# Designing a minibinder against FAD:protein FMN transferase

The target is FAD:protein FMN transferase.

Target sequence: MNINRRRFLAITASFTATVACAAETHRWQGRAFGSDVSLIIRGPEKAANEAISEARSLITQTEKLFSLYDPESALVCLNQNGVLRPQAHFLKLLESVDLAYHLTHGLFDPSVQPMWRNAVEGRDPAEALHLVGWEKVEFNDARVTLAPGQALTFNGIAQGFATDLVSERLKALGFNQTLVNIGEYRGAGGPWELGLADPRYGLVDTHTIQNAAVATSSPMATPIGPDGHIFLPAVHERNVSRPWSTVSVEADTATLADALSTGLVWANMTLIEKIRKSPGVHRVTLVDEHGDLLNL

Starting binder sequence: GEEEMREFFRKIERRILQAFKREYEKMKAEGASEEELDRLALIFMGLAAQMGKAEGKEEAQEVMREMDEVIES

The two are predicted to dock like this:
Amino acid sequence: MNINRRRFLAITASFTATVACAAETHRWQGRAFGSDVSLIIRGPEKAANEAISEARSLITQTEKLFSLYDPESALVCLNQNGVLRPQAHFLKLLESVDLAYHLTHGLFDPSVQPMWRNAVEGRDPAEALHLVGWEKVEFNDARVTLAPGQALTFNGIAQGFATDLVSERLKALGFNQTLVNIGEYRGAGGPWELGLADPRYGLVDTHTIQNAAVATSSPMATPIGPDGHIFLPAVHERNVSRPWSTVSVEADTATLADALSTGLVWANMTLIEKIRKSPGVHRVTLVDEHGDLLNL
Amino acid sequence: GEEEMREFFRKIERRILQAFKREYEKMKAEGASEEELDRLALIFMGLAAQMGKAEGKEEAQEVMREMDEVIES
Repeated sequence: MNINRRRFLAITASFTATVACAAETHRWQGRAFGSDVSLIIRGPEKAANEAISEARSLITQTEKLFSLYDPESALVCLNQNGVLRPQAHFLKLLESVDLAYHLTHGLFDPSVQPMWRNAVEGRDPAEALHLVGWEKVEFNDARVTLAPGQALTFNGIAQGFATDLVSERLKALGFNQTLVNIGEYRGAGGPWELGLADPRYGLVDTHTIQNAAVATSSPMATPIGPDGHIFLPAVHERNVSRPWSTVSVEADTATLADALSTGLVWANMTLIEKIRKSPGVHRVTLVDEHGDLLNL
Repeated sequence: GEEEMREFFRKIERRILQAFKREYEKMKAEGASEEELDRLALIFMGLAAQMGKAEGKEEAQEVMREMDEVIES
């Protein structure tokens, strides 16, 4: 599928603030989670190159945990076997899912994977609704267990998680001016200038962040079926129209911004306004199906 | 050192998320309204975000103190 160019514009269009010019700027580009990724680090060259090497290792580790497209990933093993002894980062992601699930009233639900699989294979996603339900997933420090036939996707949260993991590692190494893009953005320091794009309407806004993260979800960036790649979970009414073409969330972390942006594509204004009022959320940007923009 | 500090932050971040799950389920079982449960989730979102920004043990301990106050109220 060759829609990646519009997805990349939605998540990679960015403007770097003018460096006020004491420290060297170092850039790395690569691929992860099926998208272009990049790092911008201000600092001494030798230390920055070592930090980039560590960041690349962390990115690879998160792919080995969460990628549906790595047949040896922990997620694929969990989906195949129905059970997993989880590593610490896997548990932390599940714990973050649980918060996002409840915060969004179940609109963010990683157990929609059987619906996605049906859609990709040309079958009706609705036939998989009985397999959807985050509350059916049991987990603790020792074990993760799925109900029969369940499967998870982390496509709505894993990029934000990887972004946070890399950004926090760079901060621990002493870098205070970084921009991390692993499908979603987190900037330390700043200001960092980012473009917001919609698959249908192109560049719709430009935002500046300082010590913040931005995550963007556009269901039609991957047009699997009439409503794209973000499915309405089983606990919600099936015949509602999706109100938003694109949702962008600016927050303190990319993990929660990513999950919120995914779930909120189906949300009404009441829920969006509640979430916007959280101290950890700084902006919600909505593009409706007519291209009209709303910033909260 | 550095490894010990990373383990400390990792443990604290997980404790906040685990506390949310526990308190949410407890309040729901006690008949809390949807509005009360939403407020809990929003508070814990803020706590998790504050912990993600914490730069030392004192800041992390302040977030934990705030969490304890929320749980006790």

Every structure and every change in binding described here is computed, not measured.

## Helix 2 and the target's D252 loop

The A49S mutant is set against the starting design, and its predicted binding is far superior. On the binder's second helix, A49 rests against D252, a loop residue of the target. Serine keeps that contact and adds a hydrogen bond. The likely reason for the gain is that a hydroxyl gives the aspartate a polar partner, which a methyl cannot, while taking up little extra room. A49S is carried forward.

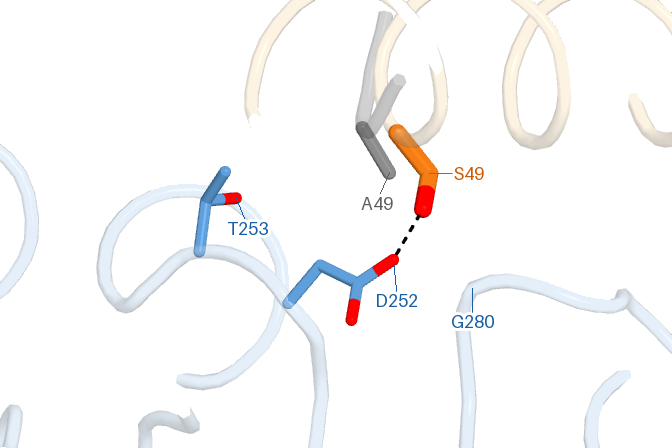
A49S beside target D252, T253 and G280, with the old side chain in gray, the new one in orange and the target's residues in blue. Dashes in these pictures mark polar contacts in a single prediction; only those that persist from model to model count as bonds in the text.

## The polar contacts of helix 1

Status of E2D/E13I/Q18Y: predicted affinity is greatly diminished versus the best design so far. Binder E2 touches target A172, while the shorter aspartate finds no lasting partner. Binder E13 forms a salt bridge with target K92, which isoleucine only grazes. Binder Q18 hydrogen bonds to target E95, which tyrosine hardly contacts. Losing these polar pairings probably outweighs any relief from removing E13's charge near target E168, though the three changes cannot be judged separately.

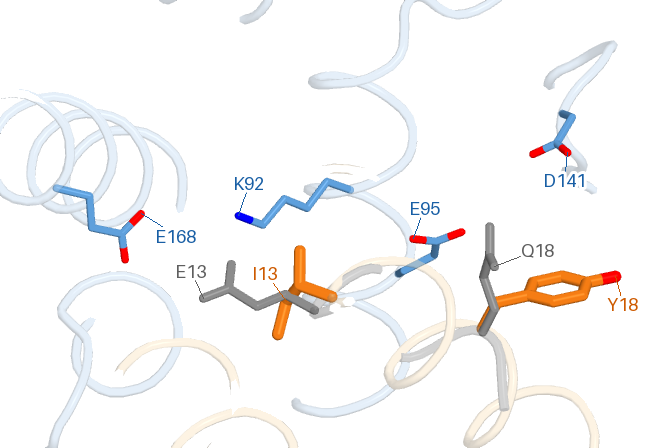
E13I and Q18Y with target K92, E95, D141 and E168.

Next is R14Q, modelled as a large regression from the best design so far. Binder R14 lies along target L91 and K92 and forms salt bridges with E95 and D141. Glutamine is shorter and neutral, and the mutant cannot be placed reliably on the target. As the only change, it suggests that arginine's reach and charge anchor helix 1 at this acidic spot. R14 stays.

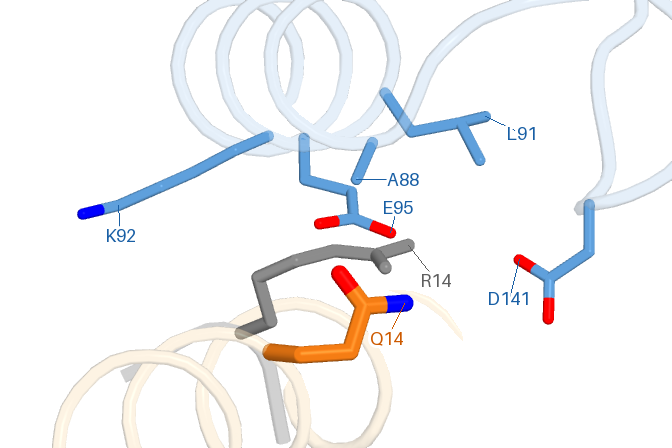
R14Q laid onto the earlier design's pose, near target L91, K92, E95 and D141.

## Both helices, from target R169 to the L103 patch

Should the binder carry R6E/A41T/L42F, its affinity is expected to rise. Binder R6 sits close to target R169, positive beside positive. Glutamate turns that into a salt bridge and also touches target A172. On helix 2, T41 keeps alanine's contact with target L103, and F42 keeps leucine's contacts with L103 and K274. Nearby, binder M45 trades target V281 for L99, and binder K53 no longer rests on D252.

The charge reversal is an appealing explanation, but the larger side chains may also fill space better. All three changes are carried forward.

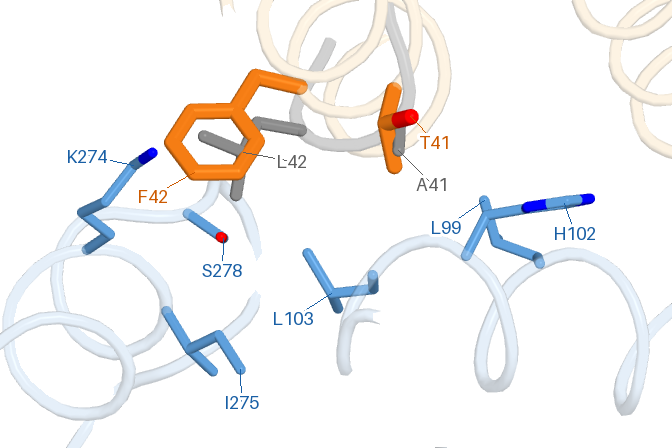
L42F and A41T among target L99, H102, L103, K274 and S278.

Set against the best design so far, Y24R/M27R is indistinguishable in predicted binding. Arginine at binder position 24 lies against target H102 and hydrogen bonds to it, just as tyrosine does. Position 27 has no consistent target contact with either side chain. Binder D38 settles against target K274, with no evident benefit. The interface seems to tolerate these swaps, but the mutant is not kept.

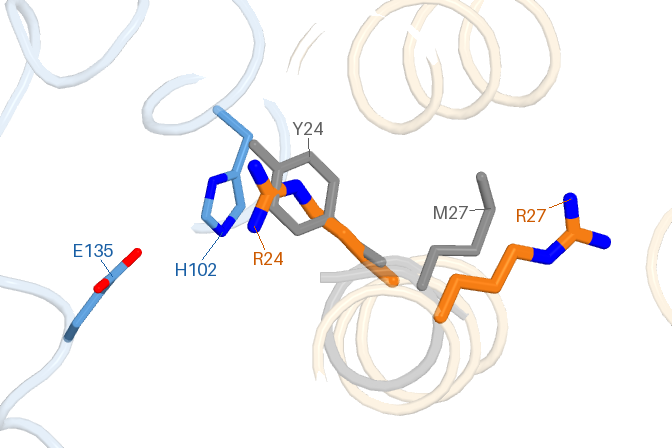
Y24R and M27R with target H102 and E135.

## The hydrophobic face of helix 2 and its neighbors

Status of F42A/M45S/S49A: computed affinity is far below that of the best design so far. Binder F42 covers target L103 and K274, whereas alanine just brushes P279. Binder M45 spans target L99, L103 and L256, whereas serine reaches only L99. S49A gives up the hydrogen bond to target D252.

Contacts shift elsewhere too, including a salt bridge from binder K53 to D252, but this does not compensate. Poorer coverage of the leucines and the lost hydrogen bond are both plausible costs.

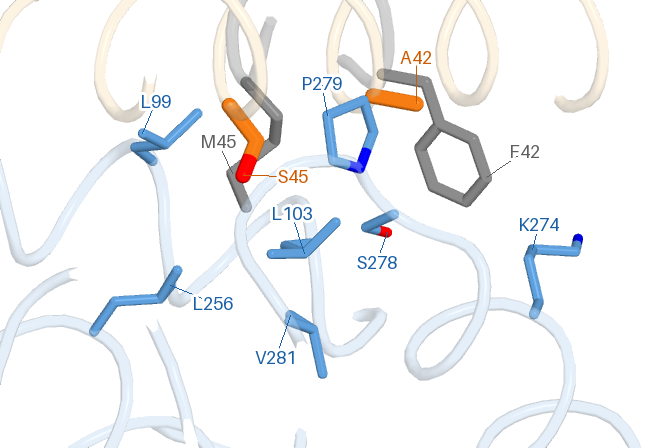
M45S and F42A with target L99, L103, L256, K274 and P279.

For F42Y/S49A, the prediction is a large step back from the best design so far. Tyrosine at binder position 42 sits against target loop residues S278 and P279 instead of L103 and K274. Alanine at 49 touches P279 and cannot hydrogen bond to D252. Since A49S helps so much alone, reversing it could explain much of the drop, and the effect of the tyrosine remains unknown.

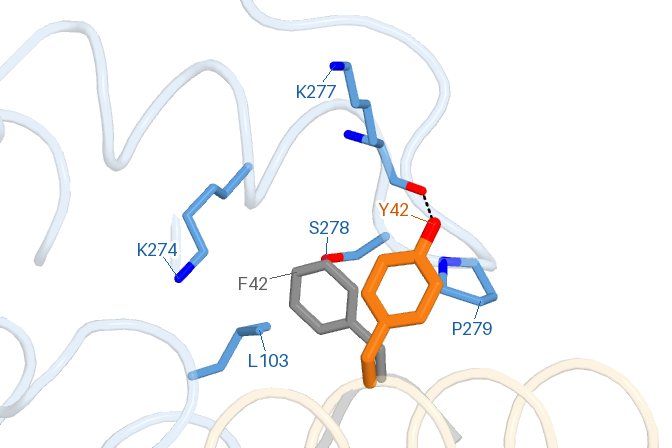
F42Y with target L103, K274, K277, S278 and P279.

With Y24E/E34D/M45F, the binder's affinity is predicted to fall sharply. In the best design so far, binder Y24 hydrogen bonds to target H102, E34 touches H105, and M45 lies on the leucine patch. The mutant is modelled in a different pose: its E24 pairs with target R238, D34 has no stable partner, and F45 lies among target F231, V235, V240 and W266. These contacts look chemically reasonable, but they belong to another site and do not reveal which change disfavors the original one.

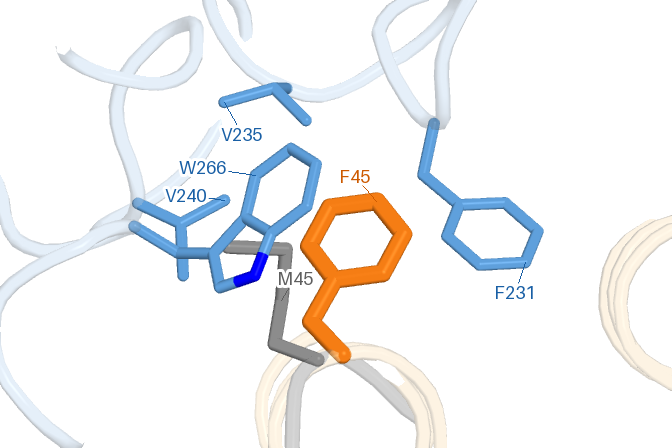
M45F with target F231, V235, V240 and W266, the old binder laid onto the new pose.

## Along helix 1 to the target's histidines

The E2D/F20Y/D38N mutant is compared with the best design so far, and its predicted binding is far inferior. Before the changes, binder E2 touches target A172, F20 lies against L99 and H102, and D38 both hydrogen bonds to H105 and forms a salt bridge with K274. No dependable bound arrangement emerges for the mutant, so there are no new contacts to interpret. A hydroxyl may be unwelcome beside target L99, and asparagine cannot supply the charge for K274, but these are only possible causes.

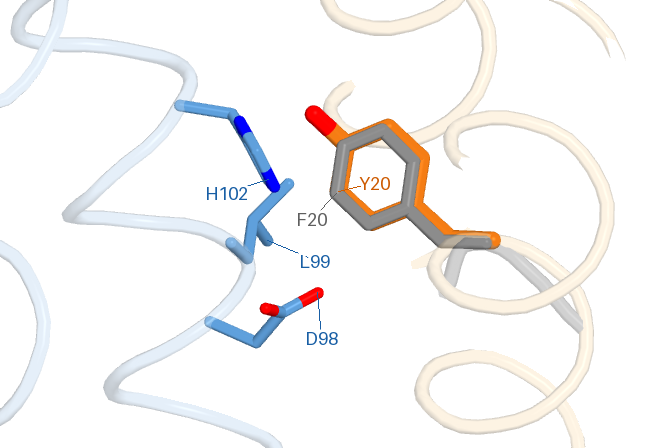
F20Y laid onto the earlier design's pose, beside target D98, L99 and H102.

Status of E3L/E13V: modelled affinity is diminished versus the best design so far. Binder E3 and E13 form salt bridges with target R169 and K92, respectively. With both made hydrophobic, the binder adopts another pose, where V13 meets target M220 and I224 and L3 has no persistent contact. The charge pairs may help hold helix 1 in register, something nonpolar side chains do less specifically.

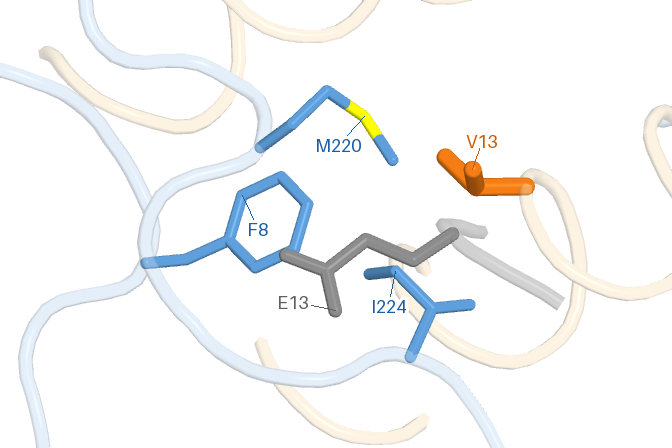
E13V with target F8, M220 and I224, the old binder laid onto the new pose.

Next comes E3R/Y24W, a large predicted regression from the best design so far. At binder position 3, the salt bridge to target R169 becomes a close approach of positive charges. Tryptophan at 24 still leans on target H102 but loses tyrosine's hydrogen bond. Either could be costly, and a new hydrogen bond from binder Q18 to target D141 does not make up the difference.

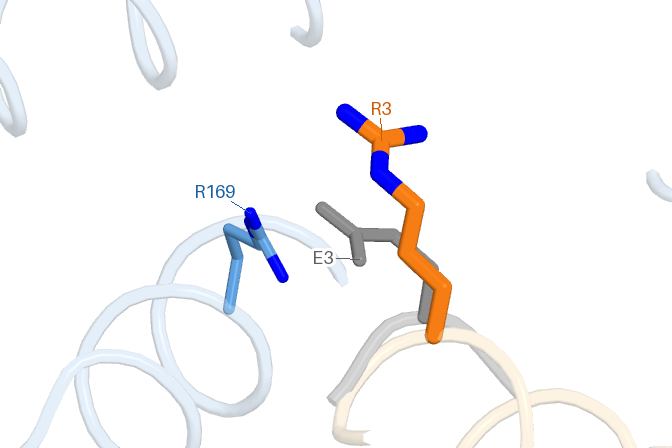
E3R beside target R169.

Should the binder carry F20W/K21D/M45W, its affinity is expected to fall steeply. Binder F20 and M45 normally share target L99, with F20 also meeting H102 and M45 reaching L103 and L256. Binder K21 lies along target D98 and F139. The mutant's placement is too uncertain to show what replaces these contacts. The tryptophans may crowd the hydrophobic patch, and aspartate would bring a negative charge close to target D98.

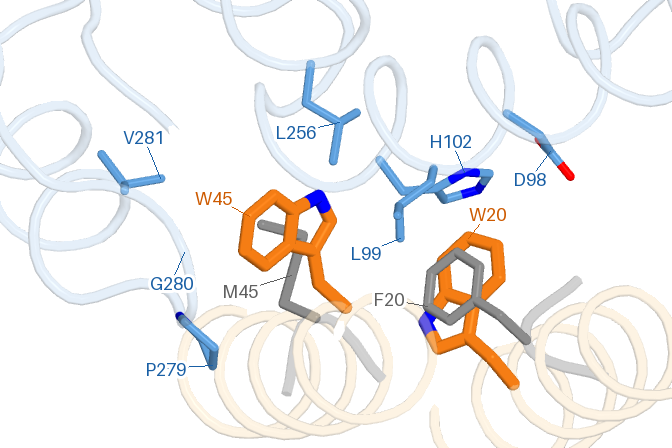
M45W and F20W laid onto the earlier design's pose, with target D98, L99, H102, L256 and V281.

The R10F/Y24R mutant is set against the best design so far, and its predicted binding is superior. Binder R10 only skims target H89, while phenylalanine nestles against A88, H89 and K92 on the same target helix. R24 preserves tyrosine's contact and hydrogen bond with target H102. Binder E6 and D38 also fit more closely against their partners, R169 and K274.

A flat ring plausibly suits the surface formed by alanine, histidine and the hydrocarbon part of lysine. The neutral result for Y24R/M27R also points toward F10, although R10F is never tested alone. Both changes are carried forward.

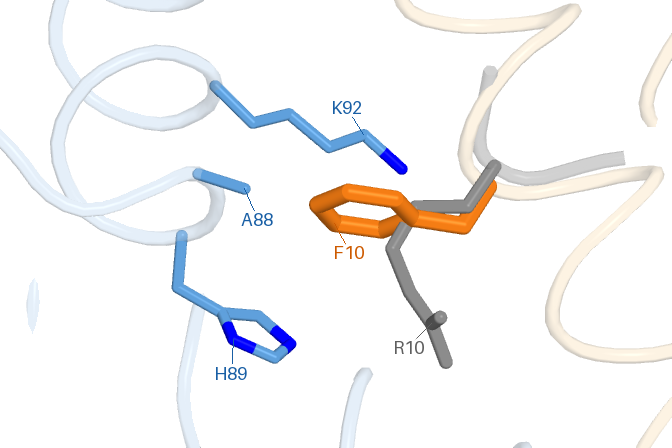
R10F with target A88, H89 and K92.

## The leucine patch and the edges of the interface

Status of M45F: predicted affinity is about level with the best design so far. Phenylalanine keeps methionine's contacts with target L103 and L256, leaves L99, and reaches L260, S278 and V281. Other contacts shuffle: binder F42 trades target S278 for I275, for example, and binder K21 loses D98. The gains and losses may simply cancel, and M45 stays. Phenylalanine is tolerated here, which suggests it is not the sole cause of the drop with Y24E/E34D/M45F.

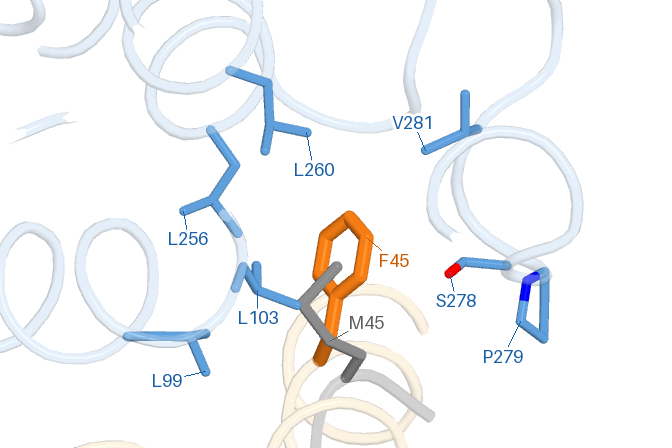
M45F among target L99, L103, L256, L260, S278 and V281.

For E2Q, the prediction is essentially no change from the best design so far. Glutamine keeps glutamate's contact with target A172 and adds a hydrogen bond to that residue's backbone. So near the binder's end, such a bond may gain little over bonding to water. E2 stays.

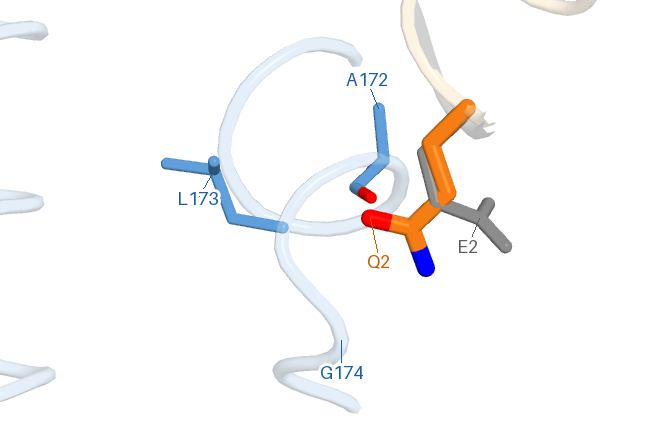
E2Q beside target A172, L173 and G174.

If the binder carries D38E, its affinity is expected to hold steady. Glutamate retains the hydrogen bond to target H105 and the salt bridge to K274, though it lies less snugly against both. The carboxylate appears to matter more than the length of the chain carrying it. D38 stays.

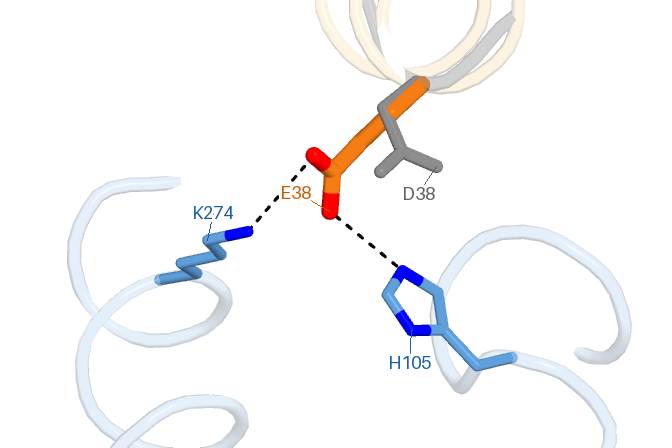
D38E with target H105 and K274.

## The interface as a whole

The best design overall carries R6E/R10F/Y24R/A41T/L42F/A49S. It is predicted to bind far better than the starting design, and its interface is modelled with confidence.

Final binder sequence: GEEEMEEFFFKIERRILQAFKREREKMKAEGASEEELDRLTFIFMGLASQMGKAEGKEEAQEVMREMDEVIES

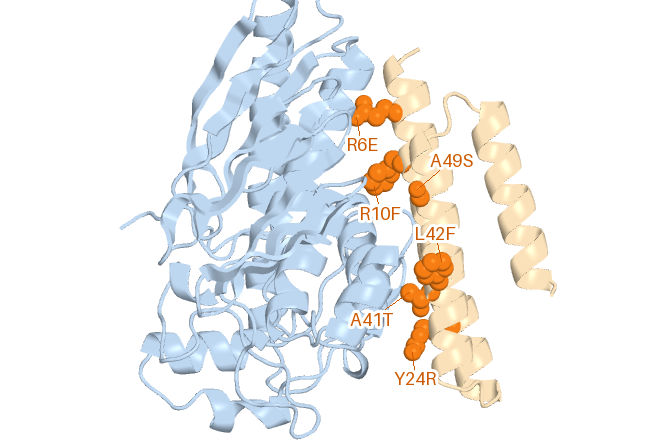
The final complex, with the target in pale blue, the binder in pale orange and the side chains that differ from the start as orange spheres.

The predictions most clearly favor two binder residues, each tested by a single change: serine at 49 to hydrogen bond with target D252, and arginine at 14 to bridge target E95 and D141.

Most other preferences are inferred from combined changes and are less certain. The models favor acidic binder residues at 3 and 6 facing target R169, at 13 facing K92, and at 38 facing H105 and K274, where aspartate or glutamate serves. They favor hydrophobic coverage from binder F10 near target A88 and H89, from L17 and F20 over L99, and from F42 near S278. At binder position 45, methionine or phenylalanine suits target L103 and L256. At 24, tyrosine or arginine can both contact and hydrogen bond to target H102.

The predictions argue against putting positive charge beside target R169, replacing helix 1's salt bridges with nonpolar residues, or trimming binder positions 42 and 45 to small side chains. Tryptophan at binder positions 20, 24 or 45, tyrosine at 20, and acids at 21 or 24 also deserve caution, since each appears only in combinations predicted to bind much more weakly.